The target was the Phage-Barnase-EndoU-ColicinE5/D-RelE like nuclease 3 domain-containing protein from Bacteria candidate phyla.

Target sequence: MVLTMDVQIDIKEVTIEFNEEKNLLLKETRKISFDEIIEAIDKNQILDDIEHRDKKRYLQQKILVVRVKNYVYAILYVRDKKRGVIFLKTIYPSRVLTKKYIK

Starting antibody Fv, with heavy (HC) and light (LC) chains each numbered sequentially: VH: EVQLVQSGAEVKKPGESLKISCKGSGYTSTGLAVGWVRQMPGKGLEWMGIIFPGVSIIRYSPSFQGQVTISADKSITTAYLQWSSLKASDTAMYYCAREGYPSPSERFSLWGQGTLVTVSS VL: DIVMTQTPLSSPVTLGQPASISCRSSQSLDPIIAILYFSWLQQRPGQPPRLLIYEASFRASGVPDRFSGSGAGTDFTLKISRVEAEDVGVYYCMQDLDFLWTFGGGTKVEIK

The two are predicted to dock like this:
Amino acid sequence: MVLTMDVQIDIKEVTIEFNEEKNLLLKETRKISFDEIIEAIDKNQILDDIEHRDKKRYLQQKILVVRVKNYVYAILYVRDKKRGVIFLKTIYPSRVLTKKYIK
Amino acid sequence: EVQLVQSGAEVKKPGESLKISCKGSGYTSTGLAVGWVRQMPGKGLEWMGIIFPGVSIIRYSPSFQGQVTISADKSITTAYLQWSSLKASDTAMYYCAREGYPSPSERFSLWGQGTLVTVSS
Amino acid sequence: DIVMTQTPLSSPVTLGQPASISCRSSQSLDPIIAILYFSWLQQRPGQPPRLLIYEASFRASGVPDRFSGSGAGTDFTLKISRVEAEDVGVYYCMQDLDFLWTFGGGTKVEIK
Repeated sequence: MVLTMDVQIDIKEVTIEFNEEKNLLLKETRKISFDEIIEAIDKNQILDDIEHRDKKRYLQQKILVVRVKNYVYAILYVRDKKRGVIFLKTIYPSRVLTKKYIK
Repeated sequence: EVQLVQSGAEVKKPGESLKISCKGSGYTSTGLAVGWVRQMPGKGLEWMGIIFPGVSIIRYSPSFQGQVTISADKSITTAYLQWSSLKASDTAMYYCAREGYPSPSERFSLWGQGTLVTVSS
Repeated sequence: DIVMTQTPLSSPVTLGQPASISCRSSQSLDPIIAILYFSWLQQRPGQPPRLLIYEASFRASGVPDRFSGSGAGTDFTLKISRVEAEDVGVYYCMQDLDFLWTFGGGTKVEIK
């Protein structure tokens, strides 16, 4: 199956996919995983959903702003409307966003 | 307290092999990522690649793919950079740096002291 | 391939005067994403690189407040409000998008 590197998880009305190799890298280097992000989404911890302006390089990419415990993360994602899927591409921990959303 | 300590300077001839090291100390053995950077004399910084020891994943810059081997020994928190056959153009300072320390956002605070490699005939 | 272009290449500065360094990324990104992985490094003569600024504007631990960073999207600036002798060296911008590291070409700051 072409999706051997990708994981699919259903949350309510949305299917979330991510690459497991990327997930392992994020856990190793940034102390955060897509699993933790998905858990936070399920607990209604999405703080913002931001449009990506440069469609030339990052077609239809968007940014979820998500709280995990007392820190804020930016999640780069793309939406496949035909499949009803959100594909999580990466996670950036952010001091800027933490200050903005958690004072 | 927390350090990256690189192996000492090397003077080599073209065609010889070499393996230099980058050892972490003063922190837990979580196997955090280690990147390698080349700086040729009088030139800027060039990313060579990165290793993720905890998951045994290696990524190379396209310019260095096939030119060097990056490896690690997680049990002694040490990363390695290796050449099978050195060229004069490999003469440079080589730095290691640790990604993901000390905080989730402040990722590039930890650098090794550098290893000078001189390759001359 | 992402290219990061720094200007000027060399910045001779009178001691006590300000310096300003620019970095432009060839990658056009959302201003928020671009900030998240943008850093400034300092390399003093004979020393390894040192982190100065992360997330475009936050000073790393131990960096004096005469250093400030700004910018978003493709254009970033590092400023030194009053250059001191210890600030001599080469300054690099850096991005680490998707664990791929990209450095600018460097800007040499020196006392004239």

All structures, and every gain or loss in binding, were computed rather than measured.

## Trial 1: HC A33P, LC Y37I, LC L97P

The variant carrying HC A33P, LC Y37I and LC L97P was predicted to bind better than the starting antibody. In CDR-H1, Pro33 settled against target Thr29, which alanine had only grazed. LC Ile37 preserved the packing of CDR-L1 against target Tyr92, and LC Pro97 in CDR-L3 gained a backbone hydrogen bond to that tyrosine. These gains may have outweighed contacts lost elsewhere. All three mutations entered the parent sequence, the base for further changes.

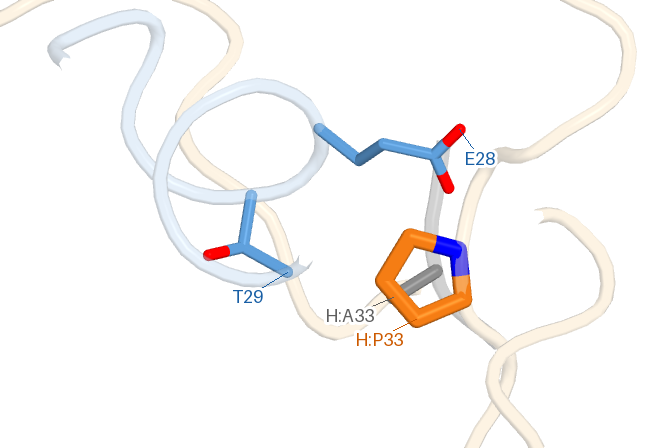
HC A33P beside target Glu28 and Thr29, with the old side chain gray, the new one orange and target residues blue. Each close-up shows one of several predicted models, with close polar atoms joined by dashes; a bond that most other predictions lack is treated as absent in the text.

## Trial 2: HC E99I

Predicted binding improved after HC E99I. The glutamate in CDR-H3 had skimmed target Thr29, while isoleucine made no lasting contact, so the benefit was probably indirect. In the same loop, HC Pro104 gained packing against target Tyr73, and HC Arg107 no longer sat near the like-charged target Arg30. The mutation was kept.

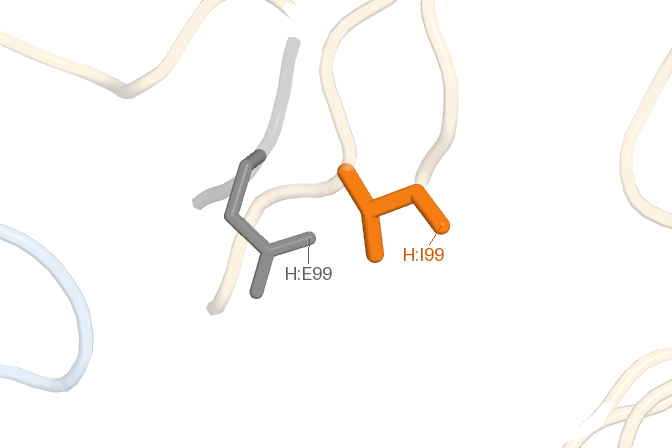
HC E99I, with the old binder laid onto the new pose and no target residue close enough to draw.

## Trial 3: HC G31N, HC S105D, LC P31E

With HC G31N, HC S105D and LC P31E, the binder was predicted to underperform the parent sequence. HC Ser105 had rested against target Tyr71 and Arg95, but aspartate held neither, and neighboring HC Pro104 lost target Tyr73. The other two sites stayed marginal, making a disturbed CDR-H3 the likeliest cause. The set was dropped.

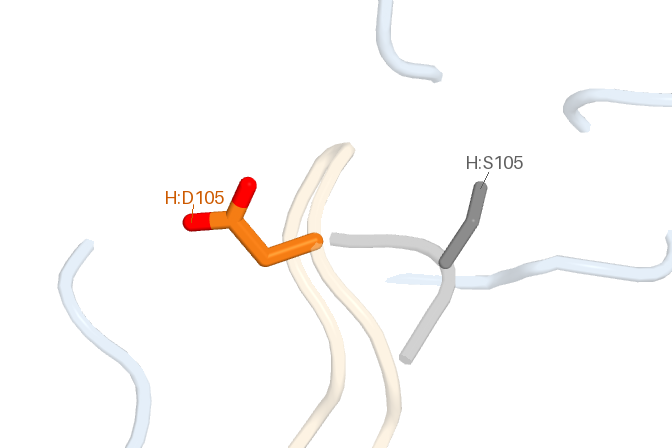
HC S105D, with the old binder laid onto the new pose and no target residue within drawing range.

## Trial 4: HC G31N, LC E55S, LC D98W

The HC G31N, LC E55S and LC D98W variant was predicted to bind far worse and was discarded. It could not be placed reliably on the target, leaving only the old contacts as clues. LC Glu55 in CDR-L2 had hydrogen-bonded to target Ser94 and the backbone of Arg95 and Val96, while LC Asp98 in CDR-L3 had formed a salt bridge with target Lys22. Losing either carboxylate could have been costly.

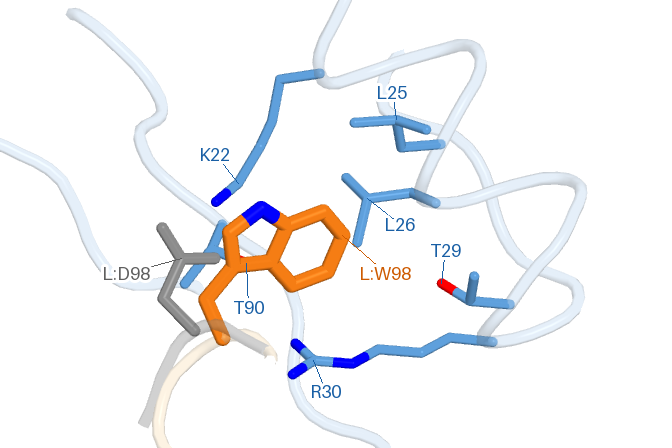
LC D98W with target Lys22, Leu25, Leu26, Thr29, Arg30 and Thr90.

## Trial 5: HC I57Y, HC R107V, LC D98H

Modelled binding deteriorated sharply after HC I57Y, HC R107V and LC D98H, and none was kept. Again, no trustworthy complex emerged. In the parent sequence, HC Ile57 in CDR-H2 had lain against target Glu21 and Leu25, and HC Arg107 had hydrogen-bonded to the backbone of target Pro93. Both this trial and the previous one removed LC Asp98, implicating its salt bridge without isolating it.

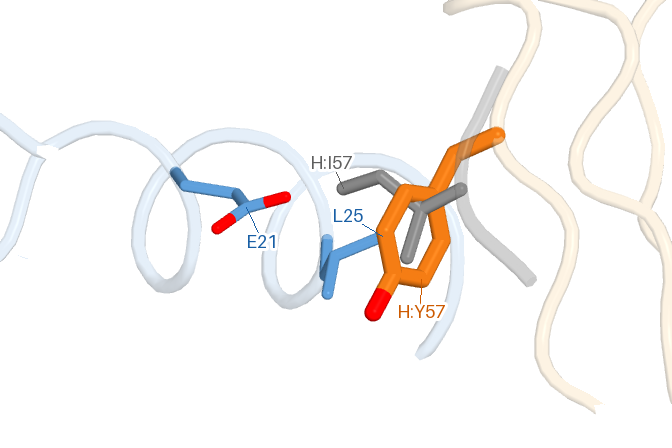
HC I57Y with target Glu21 and Leu25.

## Trial 6: HC G100D, HC F108K, LC D30P

With HC G100D, HC F108K and LC D30P, the binder was predicted to outperform the parent sequence. In CDR-L1, Pro30 retained the aspartate's contacts with target His52 and Ile63 and added Gln61, while LC Ile32 shifted from target Ile50 to Leu97. Neither CDR-H3 site touched the target steadily before or after, so contacts could not explain any part they played. All three mutations were carried forward.

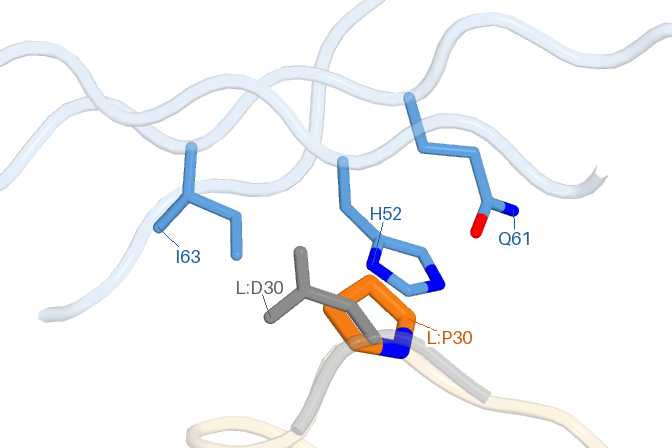
LC D30P with target His52, Gln61 and Ile63.

## Trial 7: LC S28D, LC L36F, LC D96L

The LC S28D, L36F and D96L variant had far worse computed binding and was rejected. LC Asp28 brought a negative charge near target Asp54. The larger LC Phe36 reached target Ala74 and Leu97 as well as Tyr92 and Ser94, but LC Tyr54 lost its packing against target Arg95. LC position 96 still only brushed target Arg30. Repulsion, crowding or both may have outweighed the added contacts.

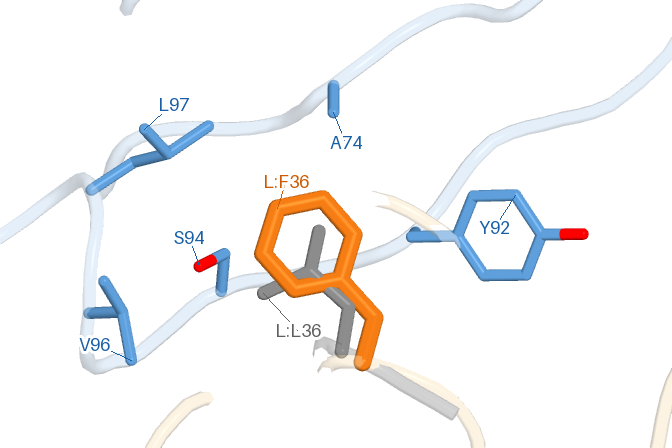
LC L36F with target Ala74, Tyr92, Ser94, Val96 and Leu97.

## Trial 8: HC P33I, HC R107Y, LC P30D

Predicted binding remained comparable after HC P33I, HC R107Y and LC P30D, so the parent sequence stood. HC Ile33 kept target Glu28 but lost Thr29, and HC Tyr107 gave up the bond to target Pro93. LC Asp30 lost target Gln61 and Ile63 but hydrogen-bonded to His52. That bond, and a new backbone bond between HC Tyr101 and target Thr29, may have compensated.

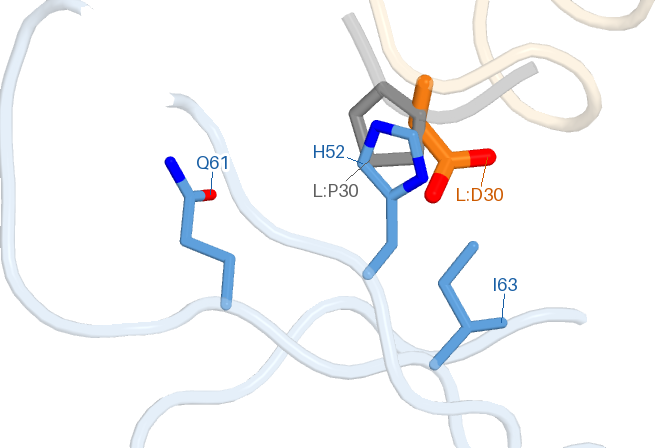
LC P30D with target His52, Gln61 and Ile63.

## Trial 9: HC P33A

With the single reversion HC P33A, the binder was predicted to match the parent sequence. Alanine made only glancing contact with target Glu28 and Thr29, where proline had packed. That packing therefore seemed to add little in this background, although proline had arrived in an improved variant. HC Pro33 stayed.

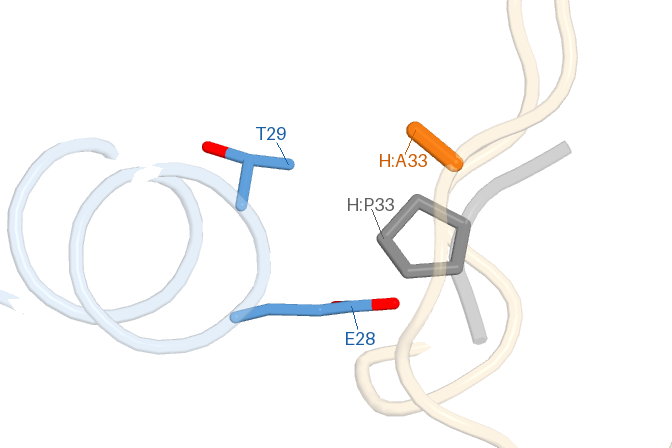
HC P33A with target Glu28 and Thr29.

## Trial 10: HC S103G

The HC S103G variant was predicted to bind worse and was set aside. Removing the serine side chain ended its contact with target Tyr71, and losses spread along CDR-H3: HC Pro104, Ser105 and Arg107 let go of target Tyr73, Arg95 and Pro93, respectively. Glycine allows more backbone freedom, so it probably loosened the whole loop.

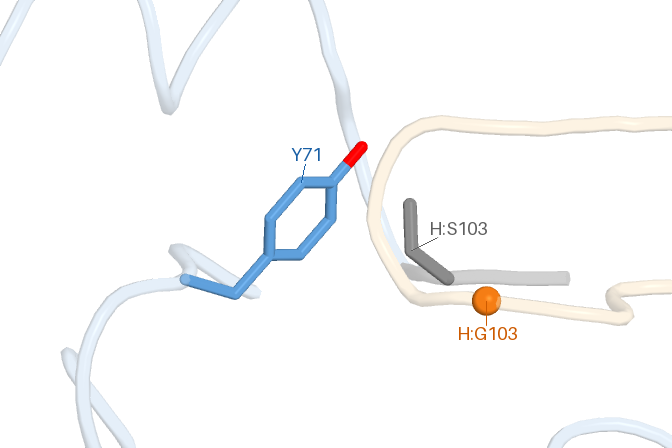
HC S103G with target Tyr71.

## Trial 11: HC Y101Q, LC L36H, LC I37E

Computed binding fell steeply after HC Y101Q, LC L36H and LC I37E. HC Tyr101 had spanned target Thr29, Arg30 and Pro93, whereas glutamine reached only Pro93. LC His36 and Glu37 gained hydrogen bonds to the target's Pro93 backbone and Tyr92, respectively, but LC Glu55 lost its bond to target Ser94. Burying polar groups means stripping away their water, a cost the new bonds may not have repaid. None was retained.

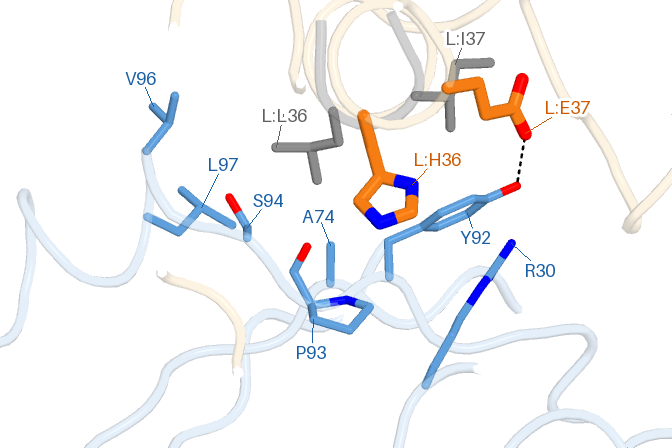
LC L36H and I37E with target Arg30, Ala74, Tyr92, Pro93, Ser94, Val96 and Leu97.

## Trial 12: HC Y101R, HC S105G, LC P30D

With HC Y101R, HC S105G and LC P30D, the binder fell short of the parent sequence in predicted binding and was dropped. HC Arg101 gained a backbone hydrogen bond to target Lys31 but put a positive charge beside target Arg30. HC Gly105 traded serine's packing for a backbone bond to target Tyr71, and LC Asp30 touched only target Ile63. Repulsion and reduced packing were both plausible causes.

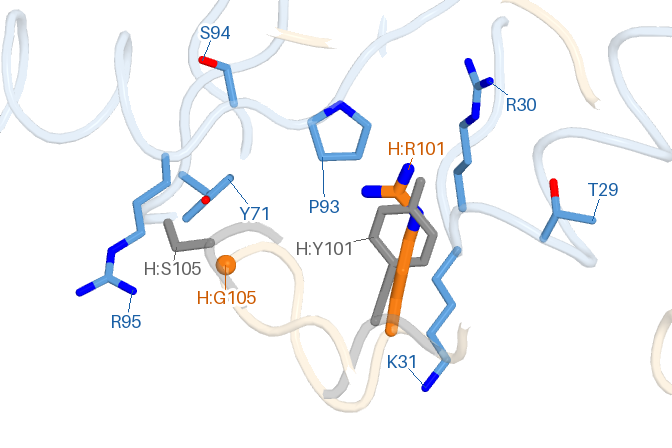
HC Y101R and S105G with target Thr29, Arg30, Lys31, Tyr71, Pro93, Ser94 and Arg95.

## Trial 13: HC P33A, LC P30D, LC L100R

The HC P33A, LC P30D and LC L100R variant was computed to bind about as well as the parent sequence, which was retained. Both reversions thinned the packing, against target Glu28 and Thr29 and around target His52 and Ile63. LC position 100 in CDR-L3 made no steady contact with either side chain. Neither proline appeared essential.

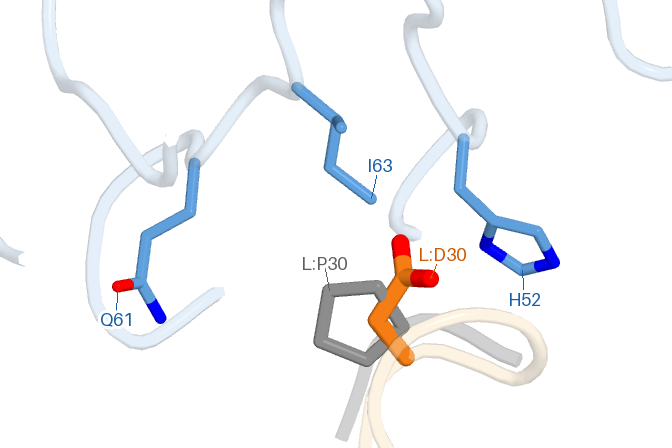
LC P30D beside target His52, Gln61 and Ile63.

## Trial 14: HC S105G, LC S28P, LC P31V

Modelled binding deteriorated after HC S105G, LC S28P and LC P31V, and the set was rejected. HC Gly105 scarcely reached target Tyr71 and Arg95, and HC Ser103 also lost Tyr71. In CDR-L1, Pro28 gained packing and a backbone hydrogen bond with target Tyr58, while Val31 lost proline's contact with target His52. Every variant replacing HC Ser105 had fared worse, suggesting that serine mattered, though it was never changed alone.

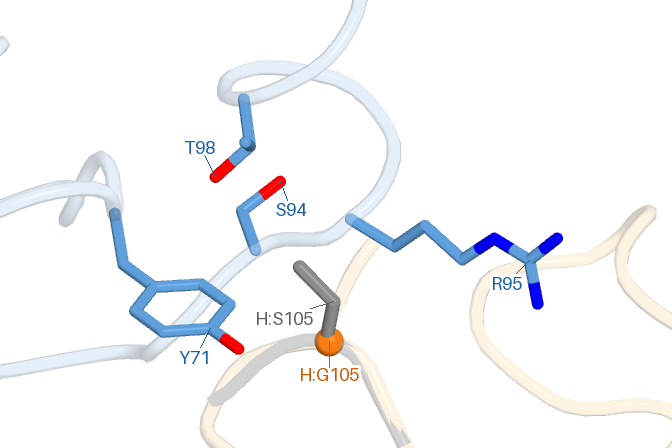
HC S105G with target Tyr71, Ser94, Arg95 and Thr98.

## Trial 15: LC P30S, LC P31N, LC P97V

With LC P30S, P31N and P97V, the binder was predicted to match the parent sequence and did not replace it. LC Ser30 held only target His52, LC Asn31 had no stable partner, and LC Val97 lost the backbone bond to target Tyr92. New hydrogen bonds from HC Tyr101 to target Arg30 and from LC Asp98 to target Thr90 may have offset these losses.

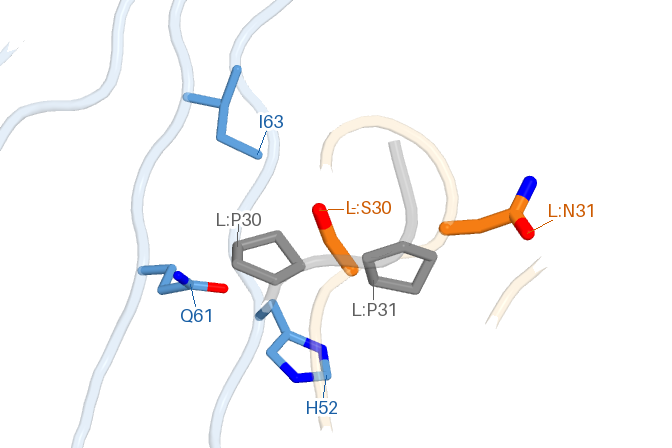
LC P30S and P31N with target His52, Gln61 and Ile63.

## What the predictions favored

The best design came from trial 6 and carried HC A33P, E99I, G100D and F108K with LC D30P, Y37I and L97P. It had a confidently modelled interface and was predicted to bind far better than the starting antibody.

Final sequence: VH: EVQLVQSGAEVKKPGESLKISCKGSGYTSTGLPVGWVRQMPGKGLEWMGIIFPGVSIIRYSPSFQGQVTISADKSITTAYLQWSSLKASDTAMYYCARIDYPSPSERKSLWGQGTLVTVSS VL: DIVMTQTPLSSPVTLGQPASISCRSSQSLPPIIAILIFSWLQQRPGQPPRLLIYEASFRASGVPDRFSGSGAGTDFTLKISRVEAEDVGVYYCMQDPDFLWTFGGGTKVEIK

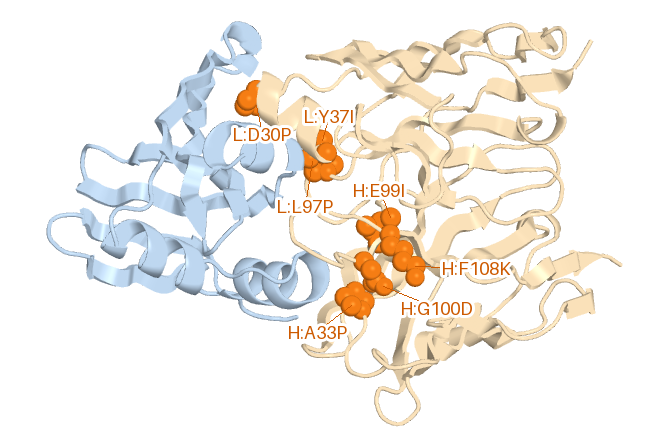
The final complex, with the target pale blue, the binder pale orange and side chains that differ from the start as orange spheres.

On the light chain, the predictions favored carboxylates at position 55, facing target Ser94 to Val96, and position 98, facing target Lys22, with aliphatic side chains at 36 and 37 against target Tyr92. In CDR-H3, they favored tyrosine at 101 across target Thr29, Arg30 and Pro93, and serines at 103 and 105 against target Tyr71. Most of these preferences were inferred from combined mutations. Only HC Ile99 over glutamate and HC Ser103 over glycine were shown singly.

Hydrophobic HC Phe52, Val55 and Ile57 and LC Phe99 covered the target helix around Leu25, and aromatic LC Tyr54 and Phe58 met target Arg95, although most of these went untested. HC positions 33 and 107 and LC positions 30 and 97 tolerated some substitutions. The predictions argued against removing either light-chain carboxylate, placing like charges near target Arg30 or Asp54, putting bulkier or polar residues at LC position 36, and introducing glycine at HC position 103 or 105.